# A two-helix minibinder against a Periweissella YgdI/YgdR family lipoprotein

Target lipoprotein: MLKKLLLIPLAATSGLLLAGCGSSTLDGSYKGHLNLIGTRSTETLEFNGHHVTALQNGAKTGETGTYVLNGKQVKLNIDNAHMTFNVTNHGNDLVVTDADGIKALAHGTPYLKIAGQ

Starting binder: SAEEELEDLVEETVRIFKLFRKQFKKAASDPNGEKQYLRNLREFVFIVTLIIKKAAEIAEKLARQ

Co-folded model of the target and the binder:
């Protein structure tokens, strides 16, 4: 009875903690090219664990935010500004579907995963 | 042509104003939306500045024809 209880928690905990989180998170950086009234800019979204950081020219543009990956949808929150993406191209593309404020102008813009980083 | 650039700017300006009208209404109807409303206003001023800059560039092109 005691051996059964000790073995079950240890084995389940070890397996779940090490292997189970890959599909629920994004990893790496995705770069988008934005065009606002002929003014071109780039934005990189850096995903690490359950956190996301927006960078422009290598510098953070706000606080580190959070995100949720639910199936093929990513919803992020940086400084209470929300963006929603569809995940396409086998996880390599994040396509803007909705956003707060000025970034709503980026609807349909793909953020492409930076390969070999 | 400069004339085509002007037509494109007008169309994009209308789209931007419609978008921000919706964003202001959404924030105004939220009882906790004051911070978002002020952010929307700052961002609206920024994009209007870009519109004015582009319009001035087009006007210079038309004056040189």

The site combined a hydrophobic patch on the target (Leu36, Ile37, Ile102, Ala104, Leu105) with a polar rim around its Asp79, Asn80, Asp100 and Gly101. The binder met it with helix 1, which included positions 9 to 26, and helix 2, which included 35 to 64. All structures and binding outcomes here were predicted by computation, and none was measured.

Each variant made two replacements in the best design so far and was compared with it.

## Helix 2 and the hydrophobic patch

The first variant changed glutamate 43 to alanine and isoleucine 47 to methionine. Glu43 had hydrogen-bonded to the backbone of target Ile102, and Ile47 had touched target Ile37, Ile102 and Leu105. Predicted binding was far weaker, with no reliable placement on the target. Alanine's side chain cannot hydrogen-bond, which may have contributed.

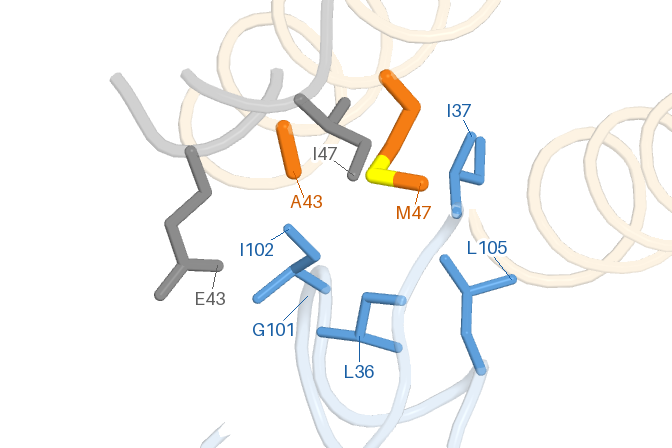
Glutamate 43 to alanine and isoleucine 47 to methionine near target Ile37, Ile102 and Leu105, with old side chains gray, new ones orange and target residues blue. Throughout, dashed lines are the polar contacts of just the one model drawn; the text goes by what most predictions agree on, which may be fewer bonds.

Next came isoleucine 51 to valine and lysine 54 to isoleucine, both at positions resting on target Ile37. The pair weakened modelled binding. Val51 made no lasting contact and Ile54 only grazed Ile37, so the shorter side chains probably lacked reach.

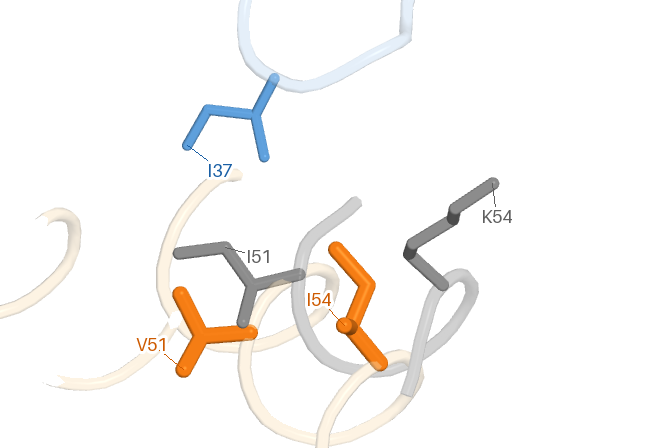
Isoleucine 51 to valine and lysine 54 to isoleucine beside target Ile37.

## Both helices and the acidic rim

Glutamine 23 to glutamate came with isoleucine 47 to valine. Gln23 had hydrogen-bonded to the backbone of target Gly101, while Ile47 lay across the patch. This variant was predicted to rank far higher and became the best design so far. Glu23 kept the bond despite the like charge of target Asp100, and Val47 touched only target Ile102. Binder Leu9 and Glu12 made new contacts with target Ile37, so a smaller residue 47 may have let the helices settle better.

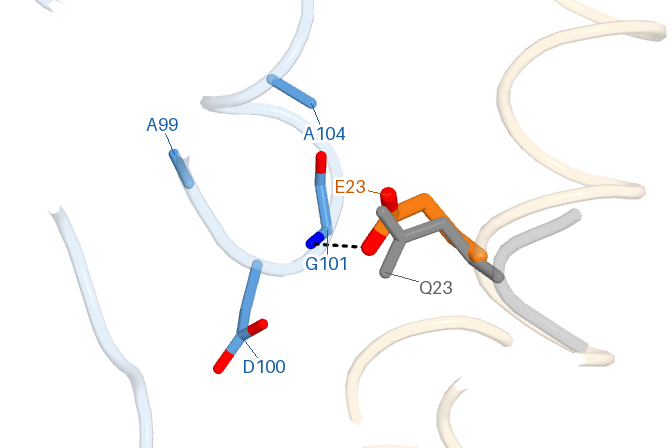
Glutamine 23 to glutamate near target Asp100 and Gly101.

Lysine 35 to glutamate and glutamine 36 to arginine altered a salt bridge to target Asp79 and a contact with target Asp100, respectively. According to the prediction, this variant bound worse. Arg36 paired with Asp100, but Glu35 and binder Arg39 were both left without a bridge to Asp79, apparently a poor trade.

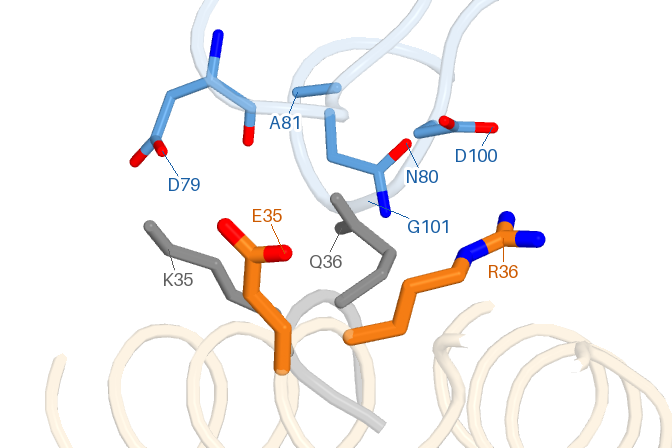
Lysine 35 to glutamate and glutamine 36 to arginine near target Asp79 and Asp100.

Leucine 19 to valine was paired with lysine 53 to arginine. Leu19 had sat against target Ala104 and Leu105, and Lys53 had no regular partner. The variant outperformed the best design so far in the model and took its place. Val19 kept both contacts, Arg53 brushed target Thr39, and binder Glu23 now reached target Ala104. The smaller valine may have allowed a closer approach, though neither replacement was tested alone.

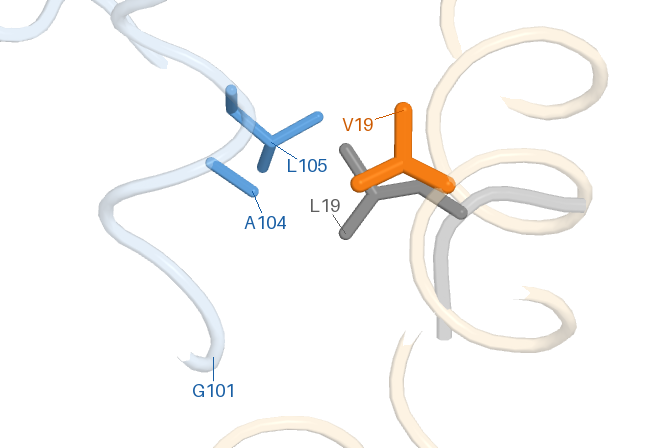
Leucine 19 to valine near target Ala104 and Leu105.

The next variant changed lysine 26 to tyrosine and glutamate 43 to methionine. Lys26 had bonded to target Asp100 and the Ala99 backbone, and Glu43 to the target's Ile102 backbone. It was expected to bind far less tightly and had no dependable pose. Losing two charged anchors at once was a plausible cause.

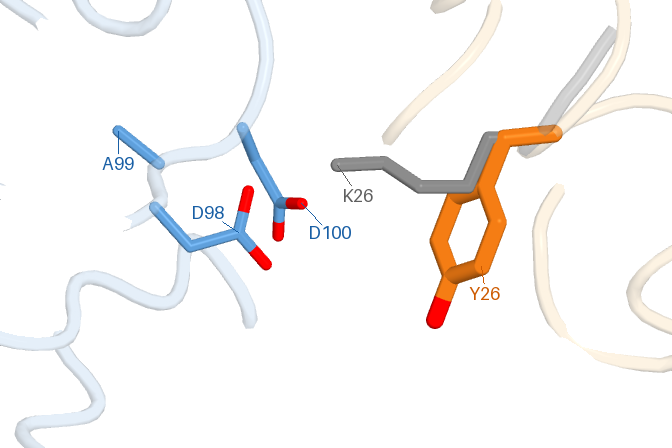
Lysine 26 to tyrosine, overlaid near target Asp98, Ala99 and Asp100.

Arginine 15 to histidine and arginine 39 to tyrosine replaced a hydrogen bond to the backbone of target Leu105 and a salt bridge and backbone bond to target Asp79. Computed binding fell sharply. His15 only skimmed Leu105, Tyr39 found no stable partner, and binder Lys35 lost its Asp79 bridge too. Arginine's reach and charge probably mattered.

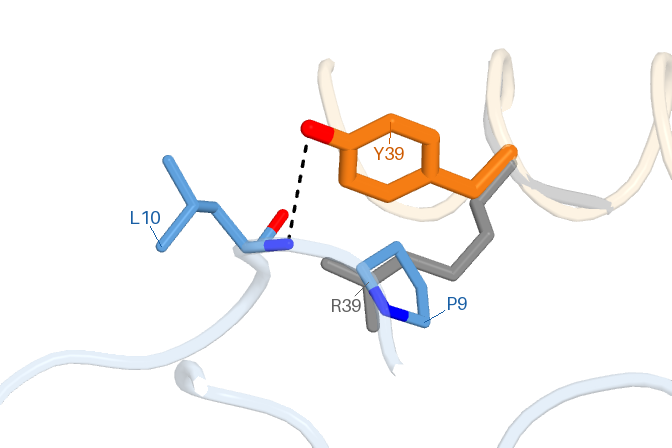
Arginine 39 to tyrosine in an overlay, with target Pro9 and Leu10.

Glutamate 23 to arginine accompanied leucine 50 to valine. Glu23 had nestled against target Asp100, Gly101 and Ala104, and Leu50 against target Leu36 and Ile37. The prediction ranked this variant far lower and could not place it with confidence. Arginine might have complemented Asp100, but its bulk, or valine's shorter reach, may have outweighed that.

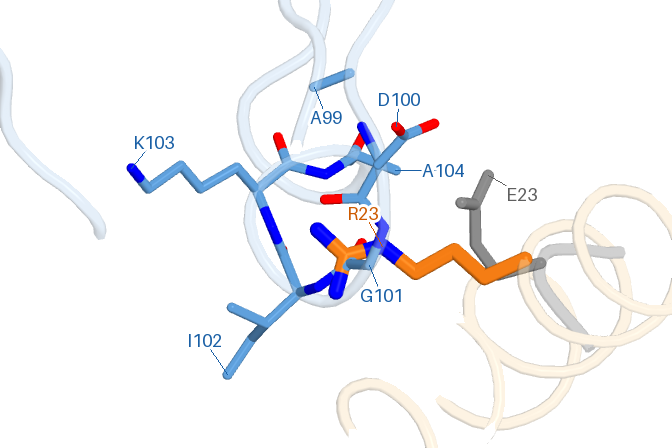
Glutamate 23 to arginine, overlaid near target Asp100, Gly101 and Ala104.

## Around target Leu36 and Ile102

Isoleucine 16 to methionine and leucine 50 to phenylalanine changed two residues that both touched target Leu36 and Ile37, with Ile16 also reaching target Leu105. According to the model, binding was much worse, and no clear pose emerged. Both stayed hydrophobic, which suggested that shape mattered here.

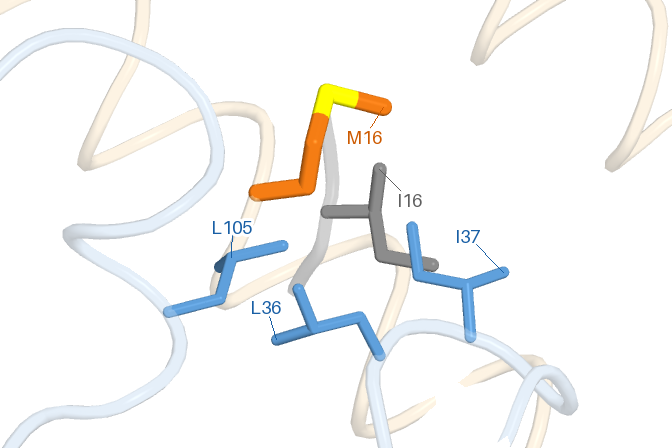
Isoleucine 16 to methionine near target Leu36, Ile37 and Leu105.

Arginine 39 to lysine and glutamate 43 to aspartate kept the charges of the residues bonded to target Asp79 and Ile102. This variant underperformed the best design so far in the prediction. Lys39 merely grazed target Ala81, and Asp43 touched Ile102 without the hydrogen bond. Charge alone seemed insufficient when the side chains were shorter.

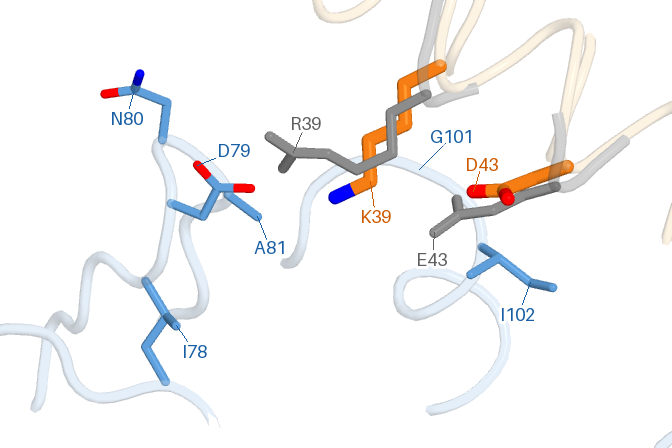
Arginine 39 to lysine and glutamate 43 to aspartate near target Asp79, Ala81 and Ile102.

## Helix 1 along target Asp98 to Leu105

Valine 19 to lysine came with arginine 53 to tyrosine. Val19 had touched target Ala104 and Leu105, and Arg53 had lightly met target Thr39. The binder was expected to hold much less tightly. Its pose shifted, Lys19 bridged to target Asp98, Tyr53 had no settled contact, and binder Leu9 and Glu12 left target Ile37. A charge on the hydrophobic patch may have pulled helix 1 out of position.

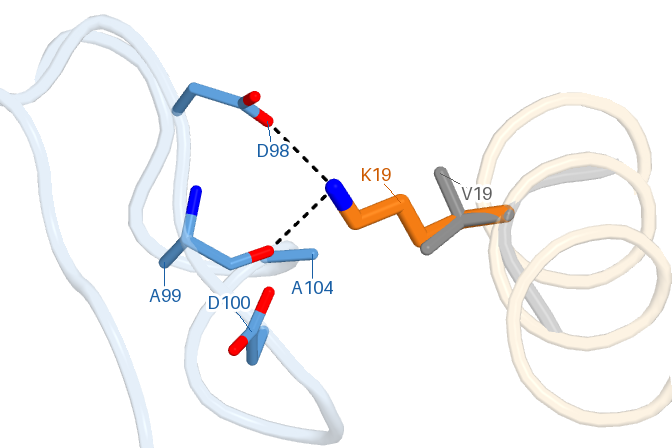
Valine 19 to lysine in an overlay, with target Asp98, Ala99 and Ala104.

Glutamate 23 to glutamine restored the original residue beside target Asp100 and Gly101, while arginine 64 to alanine changed one away from the interface. Predicted binding was about the same, so Glu23 and Arg64 stayed. Gln23 hydrogen-bonded to the backbone of target Ala99 and Gly101. The charge here seemed unimportant, pointing to Val47 as the likelier source of the earlier large gain.

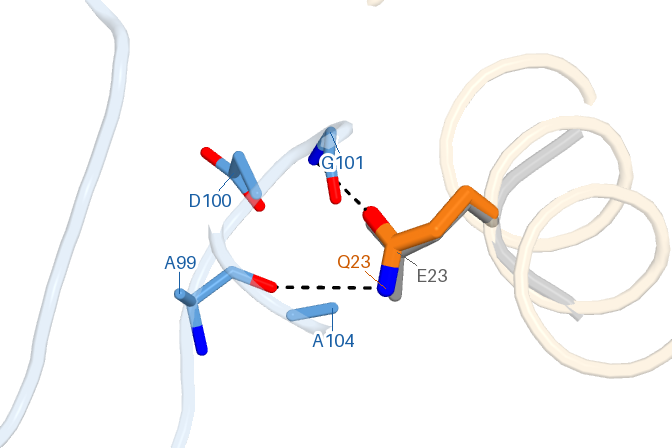
Glutamate 23 to glutamine near target Ala99, Asp100 and Gly101.

Phenylalanine 20 to histidine and glutamate 43 to lysine altered two residues that lay against target Ile102. The modelled variant ranked far lower and took a different pose, with His20 bonded to target His107 and Lys43 to the backbone of target Thr97. A more polar ring and a reversed charge probably suited Ile102 and its backbone poorly.

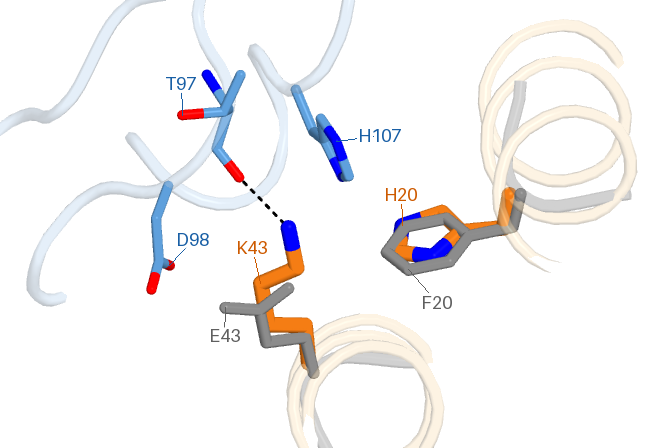
Phenylalanine 20 to histidine and glutamate 43 to lysine in an overlay, with target Thr97, Asp98 and His107.

## The loops at target Ile37 and Asp79

Glutamate 12 to phenylalanine and arginine 39 to histidine replaced residues hydrogen-bonded to the backbone of target Ile37 and Asp79, respectively. According to the prediction, binding was far worse, without a trustworthy pose. Phenylalanine's ring cannot make that bond, and histidine was probably too short and too weakly charged to stand in for arginine.

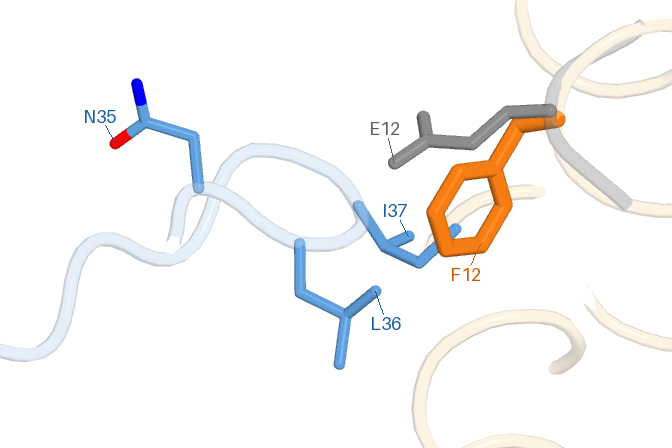
Glutamate 12 to phenylalanine, overlaid near target Asn35, Leu36 and Ile37.

Lysine 35 to tyrosine and valine 47 to phenylalanine put rings in place of a bridge to target Asp79 and a contact with target Ile102. The variant fell far short in the model, which found no convincing placement. Phe47 may have crowded the interface, though the lost charge could also have counted.

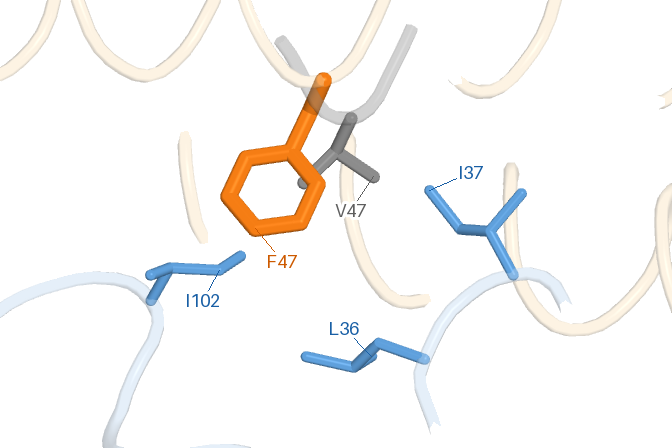
Valine 47 to phenylalanine near target Leu36, Ile37 and Ile102.

Glutamate 12 to lysine joined glutamine 36 to asparagine. Glu12 had bonded to the backbone of target Ile37, and Gln36 had touched target Asp100. Expected binding was much weaker. The pose moved, taking Lys12 to target Leu105 and Asn36 to target Asn80, while binder Leu9 and Ile16 lost Ile37. Lysine cannot accept a hydrogen bond as glutamate does, which may have released helix 1.

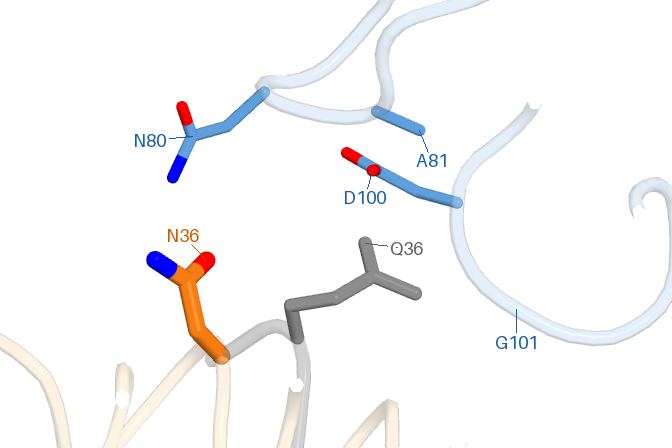
Glutamine 36 to asparagine near target Asn80 and Asp100.

## The target backbone from Gly101 to Leu105 and the neighboring patch

Arginine 15 to serine and glutamate 23 to aspartate shortened residues bonded to the backbone of target Leu105 and Gly101. The pair greatly weakened computed binding. Ser15 hardly reached Leu105, and Asp23 kept its hydrogen bond but lost its packing. Binder Val19, Lys26 and Lys35 also lost contacts, suggesting that the whole interface loosened.

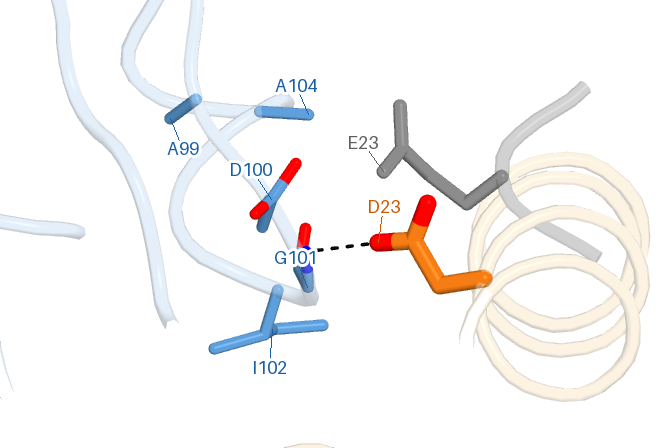
Glutamate 23 to aspartate near target Asp100, Gly101 and Ala104.

Valine 47 to threonine and isoleucine 51 to threonine changed residues lying on target Ile102 and Ile37, respectively. This variant was predicted to rank below the best design so far. Thr47 touched target Leu36 instead, and Thr51 scarcely met Ile37. Hydroxyl groups probably fitted this greasy surface poorly.

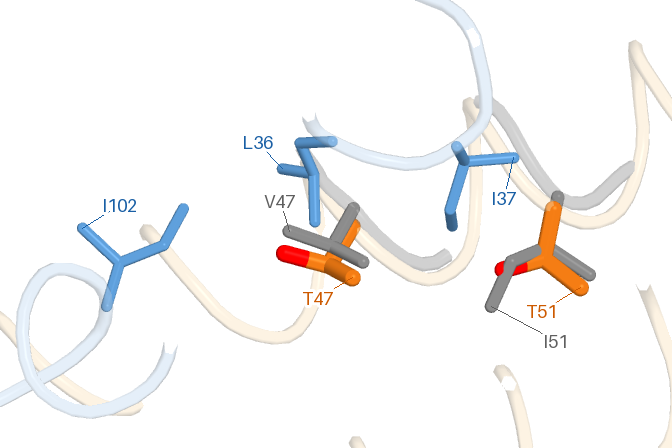
Valine 47 to threonine and isoleucine 51 to threonine near target Leu36, Ile37 and Ile102.

Lysine 35 to glutamate came with glutamate 43 to asparagine, at the bridge to target Asp79 and the backbone bond to target Ile102. According to the model, it bound far worse. Glu35 had no consistent partner, perhaps repelled by Asp79, and Asn43 touched Ile102 without bonding to it.

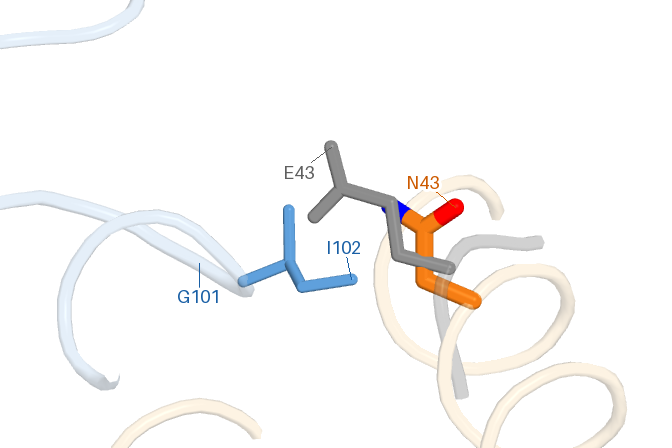
Glutamate 43 to asparagine near target Gly101 and Ile102.

## What this target wants from a binder

The best design overall carried leucine 19 to valine, glutamine 23 to glutamate, isoleucine 47 to valine and lysine 53 to arginine. It was predicted to bind far better than the starting design, with a confidently modelled interface.

Its sequence: SAEEELEDLVEETVRIFKVFRKEFKKAASDPNGEKQYLRNLREFVFVVTLIIRKAAEIAEKLARQ

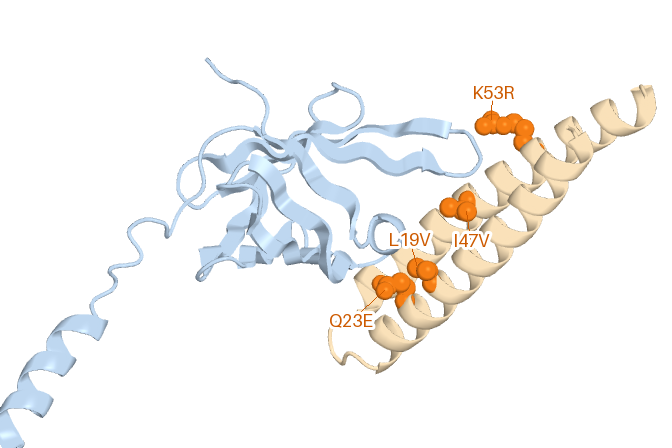
The whole final complex, with the target pale blue, the binder pale orange and side chains that differ from the start as orange spheres.

Because replacements came in pairs, the preferences at single positions remained inferences. Over the target's hydrophobic patch, the predictions favored compact valines at binder positions 19 and 47, surrounded by Leu9, Ile16, Phe20, Leu50 and Ile51, with Lys54 long enough to reach target Ile37.

Around that core, they favored long polar side chains that reached the target's backbone: Glu12 to Ile37, Arg15 to Leu105, glutamate or glutamine 23 to Gly101, and Glu43 to Ile102. Every variant that replaced Glu43 was predicted to bind worse. They also favored positive charge facing the acidic rim, with binder Lys26 at target Asp100 and binder Lys35 and Arg39 at target Asp79.

The predictions argued against shortening those anchors, reversing the charge at binder positions 12, 35 or 43, and putting larger or polar side chains into the core. New salt bridges were no guarantee of predicted improvement when established contacts were lost along the way.